# Side-chain edits in a nanobody against 4-oxalocrotonate tautomerase

The target is 4-oxalocrotonate tautomerase from the Terrabacteria group.

Target sequence: MSQFVVYGRRQVLAPLRAEFSVLLQDVAVAVLGLPPDKRFHRFVLMDAEDFPTPPHRSERYTIVEVMMFSGRTVATKKAFYAELFAGVEARLGIAPNDLEIHILETPRHDWGIRGKAGDDLALAYEIER

Starting nanobody, numbered sequentially along the chain: QWQLVESGGGLVQAGGSLRLSCTASGFTFRYSFMGWYRQTAGNEREWVAFILFLGTAKYADSVKGRFTISRDNAKNTVYLQMNSLKPEDTAVYYCAAKLLLGGSRRDYWGQGTPVTVSS

Structure prediction before any mutation:
Amino acid sequence: MSQFVVYGRRQVLAPLRAEFSVLLQDVAVAVLGLPPDKRFHRFVLMDAEDFPTPPHRSERYTIVEVMMFSGRTVATKKAFYAELFAGVEARLGIAPNDLEIHILETPRHDWGIRGKAGDDLALAYEIER
Amino acid sequence: QWQLVESGGGLVQAGGSLRLSCTASGFTFRYSFMGWYRQTAGNEREWVAFILFLGTAKYADSVKGRFTISRDNAKNTVYLQMNSLKPEDTAVYYCAAKLLLGGSRRDYWGQGTPVTVSS
């Protein structure tokens, strides 16, 4: 199970969110091994006063948070960052200096899914990378 | 406008090797997922391998350990190294530039290069 939240400025993210969501899903499927066609994506669109940015970032500053089951290797996570940085720049025009990616892993029992604890759920895929 | 040209196909004995190349023009190669597919007569195209922007690769189970996909972004070229070839690898091999891994409005395909593996 993986949950994705994308934070950024409204005027930047609003026109990009459909393509961002598709790109994010494609990279996550290929690198993290997520089931195809399942998208648990949320976009948080902020006005300038709600999203002060550090020096040396532009109005395109964007944060991707990923919550997922524990178990992926360090190498897999680094590949996910690298491919996402490259794809977001290429297709969406957000430079690596304006993108931050946070992975938060937790054990299955820290998730409640469809009325069950996550460790009581039969999943269609394994986390083995 | 957008072209993909495959080369390197041919006739080879079982157990042999071939290297397919696919050169792209008319688009920004480094921004595409690249892939190889194959098709036998009377069947749908079958996915063989994908490679992401920076070299992360995935393979169909039938070719894992025998085939290697790679890309050279400076030459706008993707390769398929096919080792330990079997007669069931006989097909027309197609290069694809994919904007999205699933169904996409912006998939680009080459014309195909035939590969025949004789016993």

All structures and binding effects described here are predicted by computation, and none has been measured.

## The CDR2 and CDR3 loops

Step 1 makes the edit T56R in the nanobody's CDR2, and predicted affinity decreases relative to the starting design. Neither version can be placed on the target with confidence, so no contacts are available to explain why a long, positive arginine does worse than a small threonine. The starting design remains the baseline, the best design so far and the one that receives the next edit.

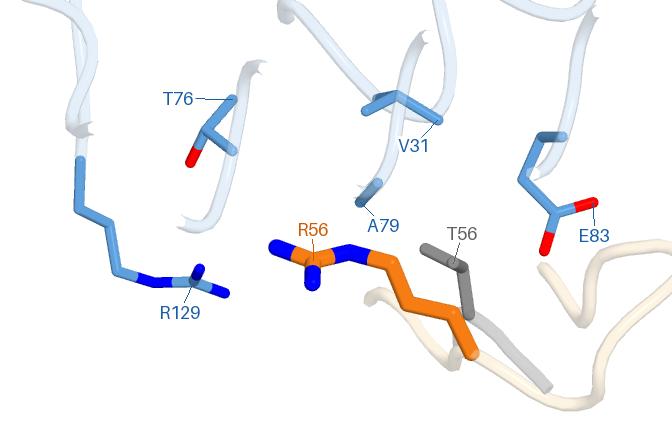
T56R is shown with target residues Val31, Ala79, Glu83 and Arg129, with the old side chain gray, the new one orange and the target's residues blue. Each close-up shows one of several predicted models, with close polar atoms joined by dashes; a bond that most other predictions lack is treated as absent in the text.

Step 2 introduces G102Y in CDR3, and the modelled interaction gets much stronger. The nanobody now has a well-defined position, in which Tyr102 rests against the target's Asp26 and Val29. Glycine has no side chain to offer and leaves a loop flexible, so the larger residue may both add contact surface and steady CDR3. G102Y is carried forward in the new baseline.

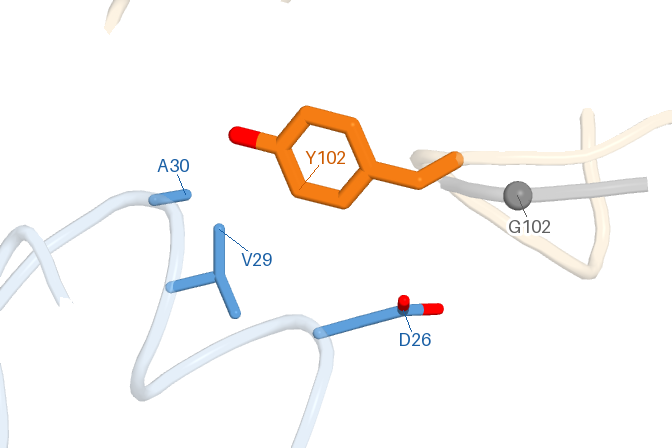
G102Y is shown with the target's Asp26, Val29 and Ala30.

Step 3 tries F53A in CDR2, which comes out far behind in the prediction. In the baseline, the nanobody's Phe53 lies against the target's Leu23, Ala86, Gly87 and Arg91, and its backbone forms a hydrogen bond to Glu83. With alanine, the model no longer settles on a binding position. Small residues such as Ala86 and Gly87 leave room on a helix surface for a ring to lie close, and a methyl group probably cannot fill that space. Phe53 stays.

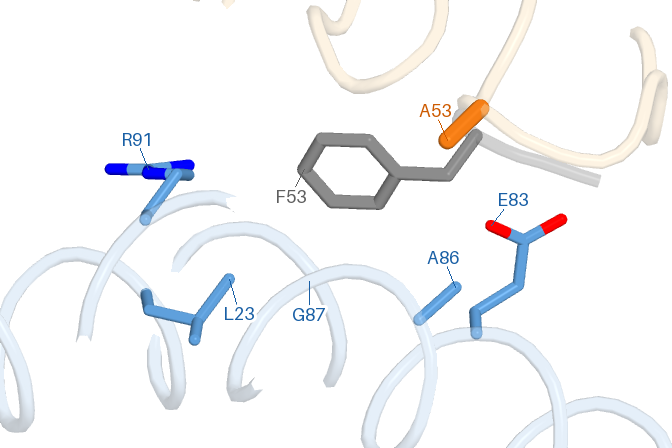
F53A appears among target residues Leu23, Glu83, Ala86, Gly87 and Arg91.

## CDR1 and CDR3 around the target's Asp26 and Arg91

Step 4 combines L99F and L101M in CDR3, and predicted affinity decreases sharply. Before the edits, the nanobody's Leu99 touches the target's Arg91 and its Leu101 touches the target's Asp26, each with a backbone hydrogen bond to the same partner. The variant has no reliable placement. Both replacements are still hydrophobic, which suggests a problem of shape, but either edit or both could be responsible. Neither is kept.

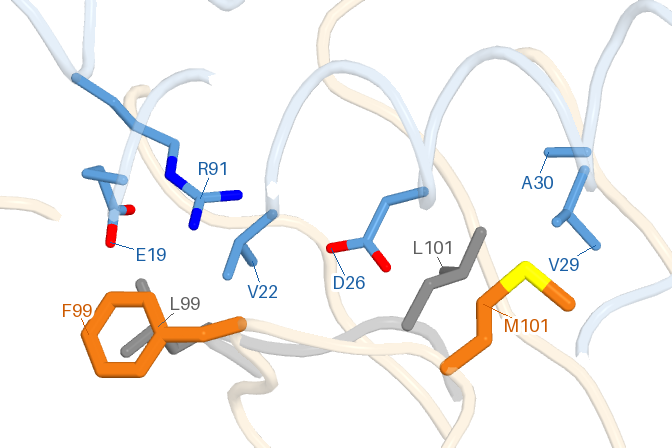
L99F and L101M are drawn with the target's Val22, Asp26, Val29 and Arg91.

Step 5 pairs Y31Q with F33S in CDR1, giving a design far inferior by the score. Gln31 still touches the target's Ala90 but lacks the backbone hydrogen bond that Tyr31 makes to Arg91. Ser33 finds no lasting partner, whereas Phe33 lies against the target's Asp26 and Arg91.

The whole nanobody also shifts. Its Leu54 and Thr56 pick up contacts with the target's Glu83 and Ala30, respectively, while Leu99 loses its hydrogen bond to Arg91 and Leu101 lets go of Asp26. Edits in one loop can thus undo contacts in another. The baseline is unchanged.

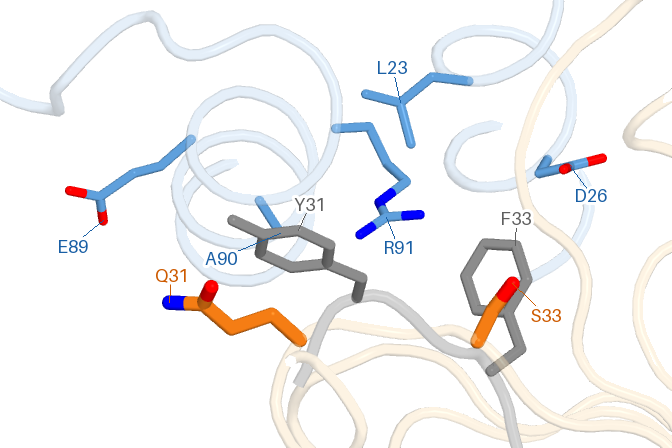
Y31Q and F33S are shown with target residues Leu23, Asp26, Ala90 and Arg91.

In step 6, the single CDR1 edit F33D makes the modelled interaction much weaker. The ring that meets the target's Asp26 and Arg91 is gone, and the complex can no longer be modelled with confidence. Aspartate might seem a good partner for arginine, but here it would also sit near the negative Asp26. Lost packing and charge repulsion are both plausible causes, and Phe33 is retained.

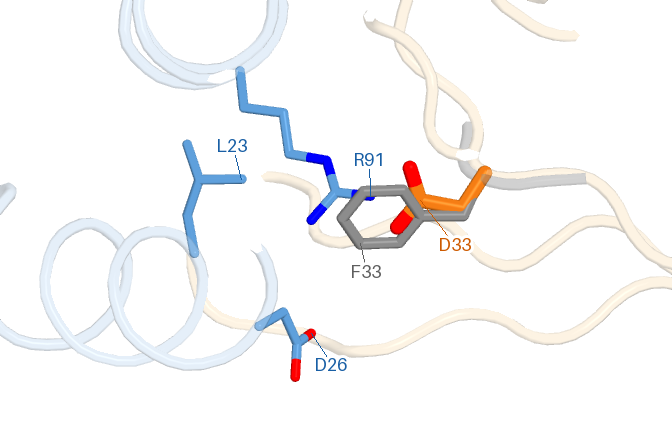
F33D is laid onto the baseline's pose, beside the target's Leu23, Asp26 and Arg91.

Step 7 returns to CDR3 with Y102I, and predicted affinity is essentially unchanged. Ile102 touches the target's Pro36 in place of Asp26 and Val29, while the neighbouring Leu101 gains contact with the target's Val29 and Ala30. The loop appears to trade one set of contacts for a comparable one, so position 102 may need some bulk without needing an aromatic ring. The baseline keeps tyrosine.

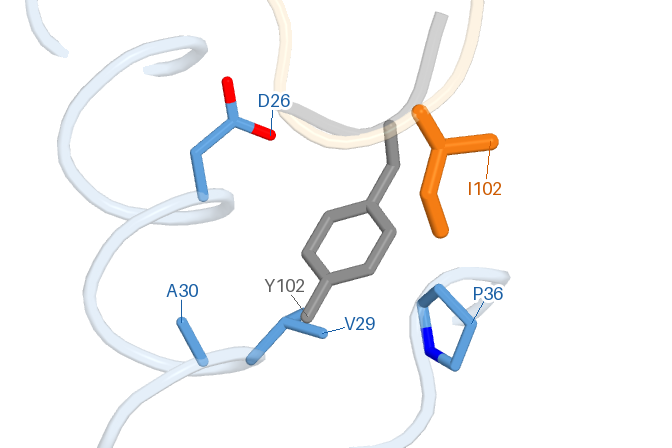
Y102I appears with target residues Asp26, Val29, Ala30 and Pro36.

Step 8 makes the edit L99D in the same loop, and the variant falls far behind in the prediction. Leu99 rests against the target's Arg91 and forms a backbone hydrogen bond to it, whereas the aspartate variant has no dependable position on the target. A nearby opposite charge does not guarantee a salt bridge. One possible reason is that a carboxylate is costly to take out of water unless its partner is well aligned. The edit is dropped.

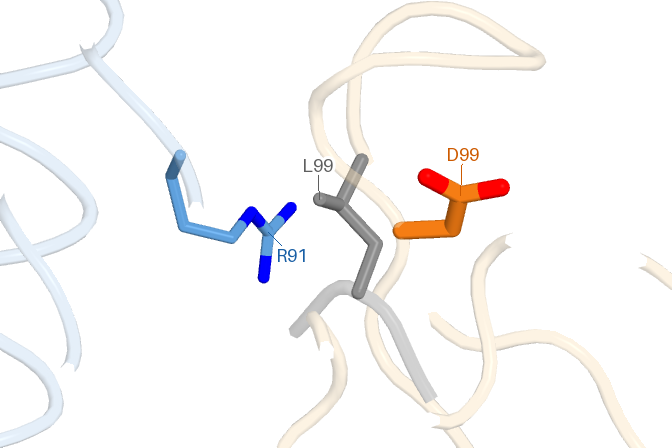
L99D is drawn with the target's Arg91.

## The loops along the target's helices

Step 9 applies F53H and G55Y together in CDR2, and the result is level with the baseline by the score. Both positions keep their backbone hydrogen bonds to the target's Glu83. His53 packs only against Gly87, giving up phenylalanine's contacts with Leu23, Ala86 and Arg91, while Tyr55 reaches the target's Ala79 and Ala82. Other contacts rearrange across all three loops.

The tyrosine may make up for what the histidine loses, or both edits may be nearly neutral. The pair cannot distinguish these readings, and it is not carried forward.

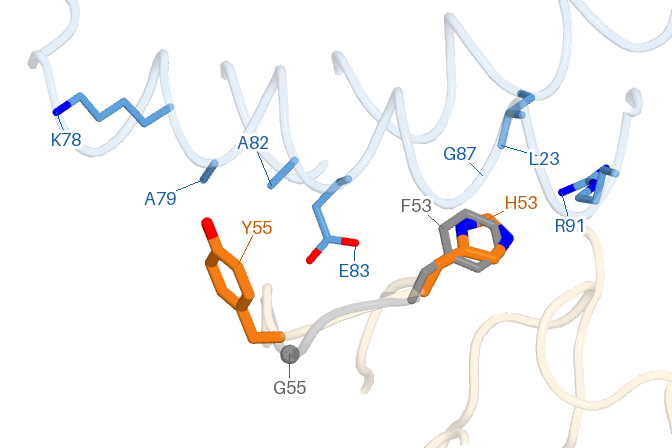
F53H and G55Y are shown with the target's Leu23, Ala79, Ala82, Glu83, Gly87 and Arg91.

With L100N in CDR3, step 10 yields a weaker modelled interaction. Leu100 only grazes the target's Val22 and Asp26, whereas Asn100 sits against Val22, and the nanobody's Tyr102 gains contact with the target's Pro36. These added contacts do not explain the decline. Leu100 remains in the baseline.

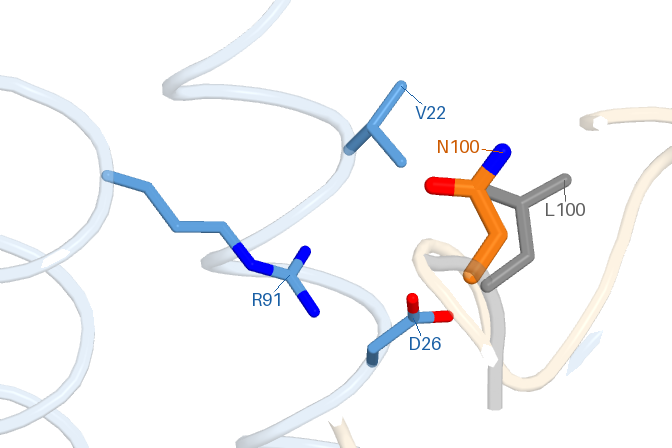
L100N appears beside target residues Val22, Asp26 and Arg91.

Step 11 brings L52Q and F53I into CDR2, and predicted affinity decreases steeply. The baseline's Leu52 lies against the target's Val27, Ala30 and Glu83, next to the patch that Phe53 covers. After the edits, the nanobody's placement becomes uncertain. Glutamine brings a polar amide to a largely nonpolar spot, and isoleucine replaces a flat ring with a branched chain. Either could spoil the fit, and both are discarded.

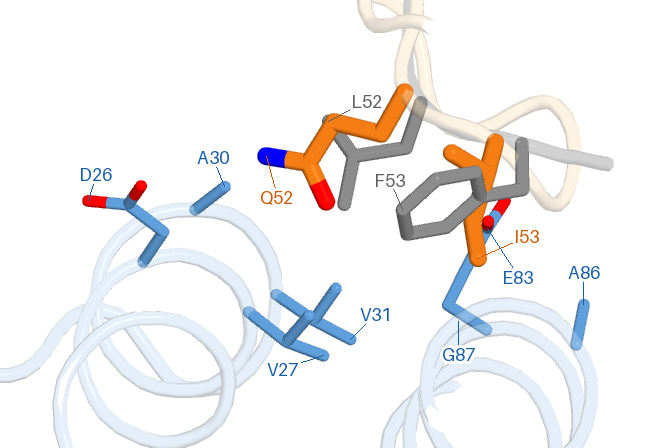
L52Q and F53I are overlaid on the baseline's pose, with the target's Val27, Ala30, Glu83, Ala86 and Gly87.

Step 12 tries Y31A in CDR1, and the variant comes out ahead in the prediction. Like the tyrosine, Ala31 touches the target's Ala90 and forms a backbone hydrogen bond to Arg91. The nanobody's Arg30 now reaches Ala90 as well. The ring is evidently unnecessary for these contacts, and removing it may let the loop settle closer to the helix. This also hints that losing the ring was not in itself the trouble in step 5. Y31A joins G102Y in the baseline.

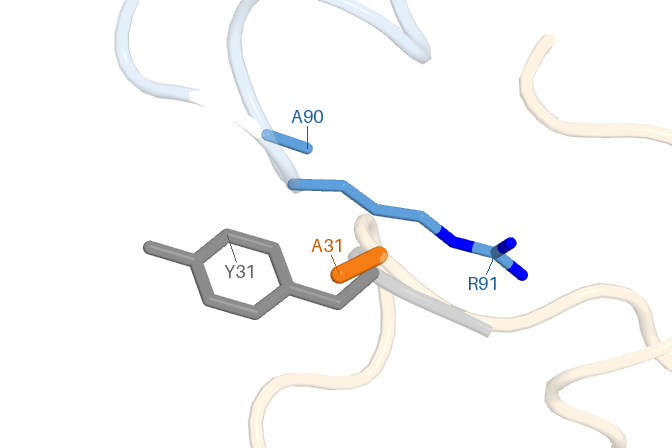
Y31A is shown with the target's Ala90 and Arg91.

## Around the target's Glu83 and Ala30

Step 13 makes the CDR2 edit T56S, which leaves the modelled interaction about as strong as before. Serine preserves the hydroxyl group and, like threonine, lies against the target's Glu83 with both side-chain and backbone hydrogen bonds. A salt bridge between the nanobody's Lys58 and the target's Glu128 disappears at no evident cost. Threonine's extra methyl group seems to matter little, and the baseline keeps Thr56.

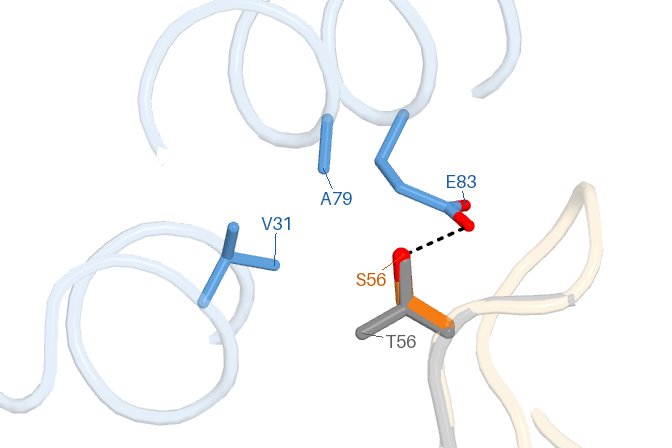
T56S is drawn with target residues Val31, Ala79 and Glu83.

Step 14 combines S32Y in CDR1 with L54A in CDR2, and the design is superior by the score. Position 32 only brushes the target's Arg91, whether it holds serine or tyrosine. Ala54 keeps leucine's contact with the target's Ala82 and its backbone hydrogen bond to Glu83, and now packs against Glu83 in place of Ala86.

Farther away, the nanobody's Arg105 gains a salt bridge with the target's Glu19. Meanwhile Phe33, Leu52 and Lys58 lose their links to the target's Arg91, Val27 and Glu128, respectively. With changes so scattered, the gain cannot be assigned to one edit or contact. Both edits enter the baseline.

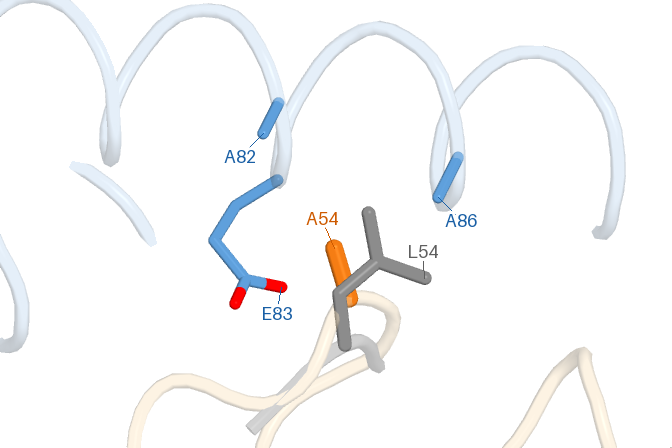
L54A appears with the target's Ala82, Glu83 and Ala86.

In step 15, K58N in CDR2 and R105S in CDR3 together leave predicted affinity about the same. Lys58 forms a hydrogen bond to the backbone of the target's Ala30 but also sits near the positive Arg129, while Asn58 only skims Ala30. Ser105 gives up the salt bridge to Glu19, and the nanobody's Phe50 gains contact with Ala30. Relief of charge repulsion and the new packing may offset the lost bonds, or those bonds may be worth little to begin with. Neither edit is adopted.

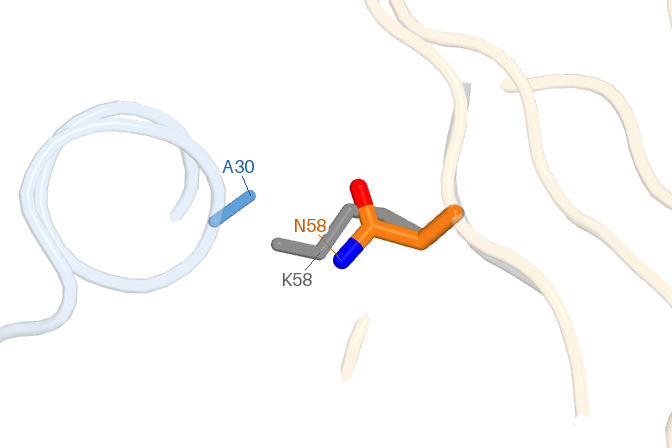
K58N is shown beside the target's Ala30.

Step 16 introduces L52K in CDR2, and the modelled interaction gets far weaker. Lys52 keeps leucine's contacts with the target's Ala30 and Glu83 and adds Val31. The nanobody's Phe53, Leu101 and Tyr102 also gain packing, but Lys58 loses its hydrogen bond to Ala30 and Arg105 its salt bridge to Glu19.

Step 15 gave up those same bonds without harm, which points toward the lysine itself. It forms no salt bridge with Glu83, and its charge is probably poorly accommodated beside alanine and valine. Leu52 stays.

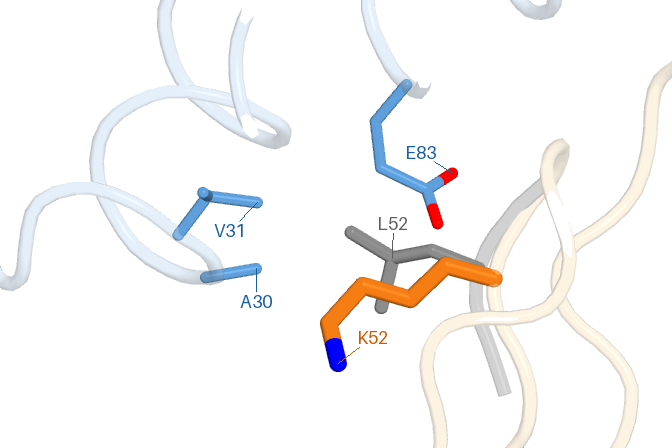
L52K is drawn among target residues Ala30, Val31 and Glu83.

Step 17 tries T56V in CDR2, and the variant roughly ties with the baseline in the prediction. Valine resembles threonine in shape but has no hydroxyl, so the side-chain hydrogen bond to the target's Glu83 is lost. The backbone bond and the packing against Glu83 persist, and Val56 also touches the target's Val31. Taken with the serine and arginine variants, this suggests that compact size matters more here than polarity. Thr56 is retained.

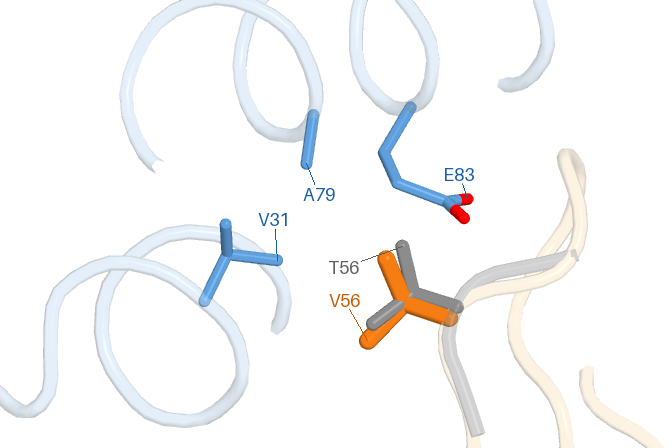
T56V appears with the target's Val31, Ala79 and Glu83.

## CDR3 beside the target's Arg91

Step 18 makes the edit L99N, and predicted affinity holds about steady. In this baseline, the nanobody's Leu99 engages the target's Arg91 only through a backbone hydrogen bond, which Asn99 preserves. Asparagine is close to aspartate in size, so the contrast with step 8 suggests that charge was the difficulty there. The comparison is imperfect because the baseline has changed in between. L99N is not carried forward.

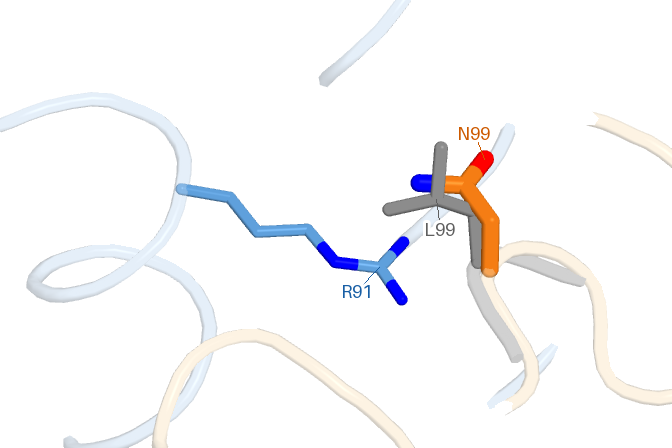
L99N is shown with the target's Arg91.

## The whole interface

The best design overall is the one from step 14. It carries Y31A, S32Y, L54A and G102Y, comes out far ahead of the starting nanobody in the prediction, and has a confidently modelled interface.

Final sequence: QWQLVESGGGLVQAGGSLRLSCTASGFTFRAYFMGWYRQTAGNEREWVAFILFAGTAKYADSVKGRFTISRDNAKNTVYLQMNSLKPEDTAVYYCAAKLLLYGSRRDYWGQGTPVTVSS

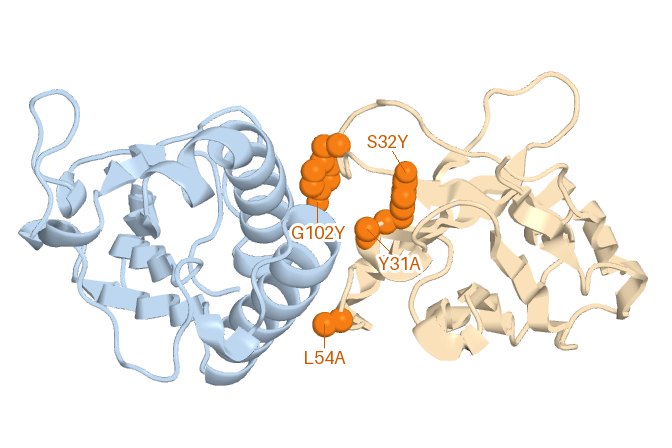
The whole final complex is shown with the target pale blue, the nanobody pale orange and the side chains that differ from the start as orange spheres.

The predictions favor a binder that covers the target's helices with nonpolar side chains and meets the charged Asp26, Glu83 and Arg91 largely through backbone hydrogen bonds. CDR2 carries much of this interface. Leu52 suits the patch at the target's Ala30, the ring of Phe53 covers Leu23, Ala86, Gly87 and Arg91, and the backbone of positions 53 to 56 holds Glu83. Alanine serves at 54, though it was tried only alongside Tyr32, and threonine, serine and valine do about equally well at 56.

In CDR1, the predictions favor a small alanine at 31 against the target's Ala90 and phenylalanine at 33 against Asp26. In CDR3, they favor uncharged leucine or asparagine at 99, leucine at 100, and a substantial side chain such as tyrosine or isoleucine at 102. Leu101 holds the target's Asp26, although it was never edited alone. Lys58 and Arg105 can be replaced together with little predicted effect.

The choices to avoid, by these predictions, are glycine at 102, alanine at 53, asparagine at 100 and the paired edits L99F with L101M, Y31Q with F33S, and L52Q with F53I. New charges deserve particular caution: aspartate at 33 or 99, lysine at 52 and arginine at 56 all decrease predicted affinity, even though the target offers an opposite charge nearby.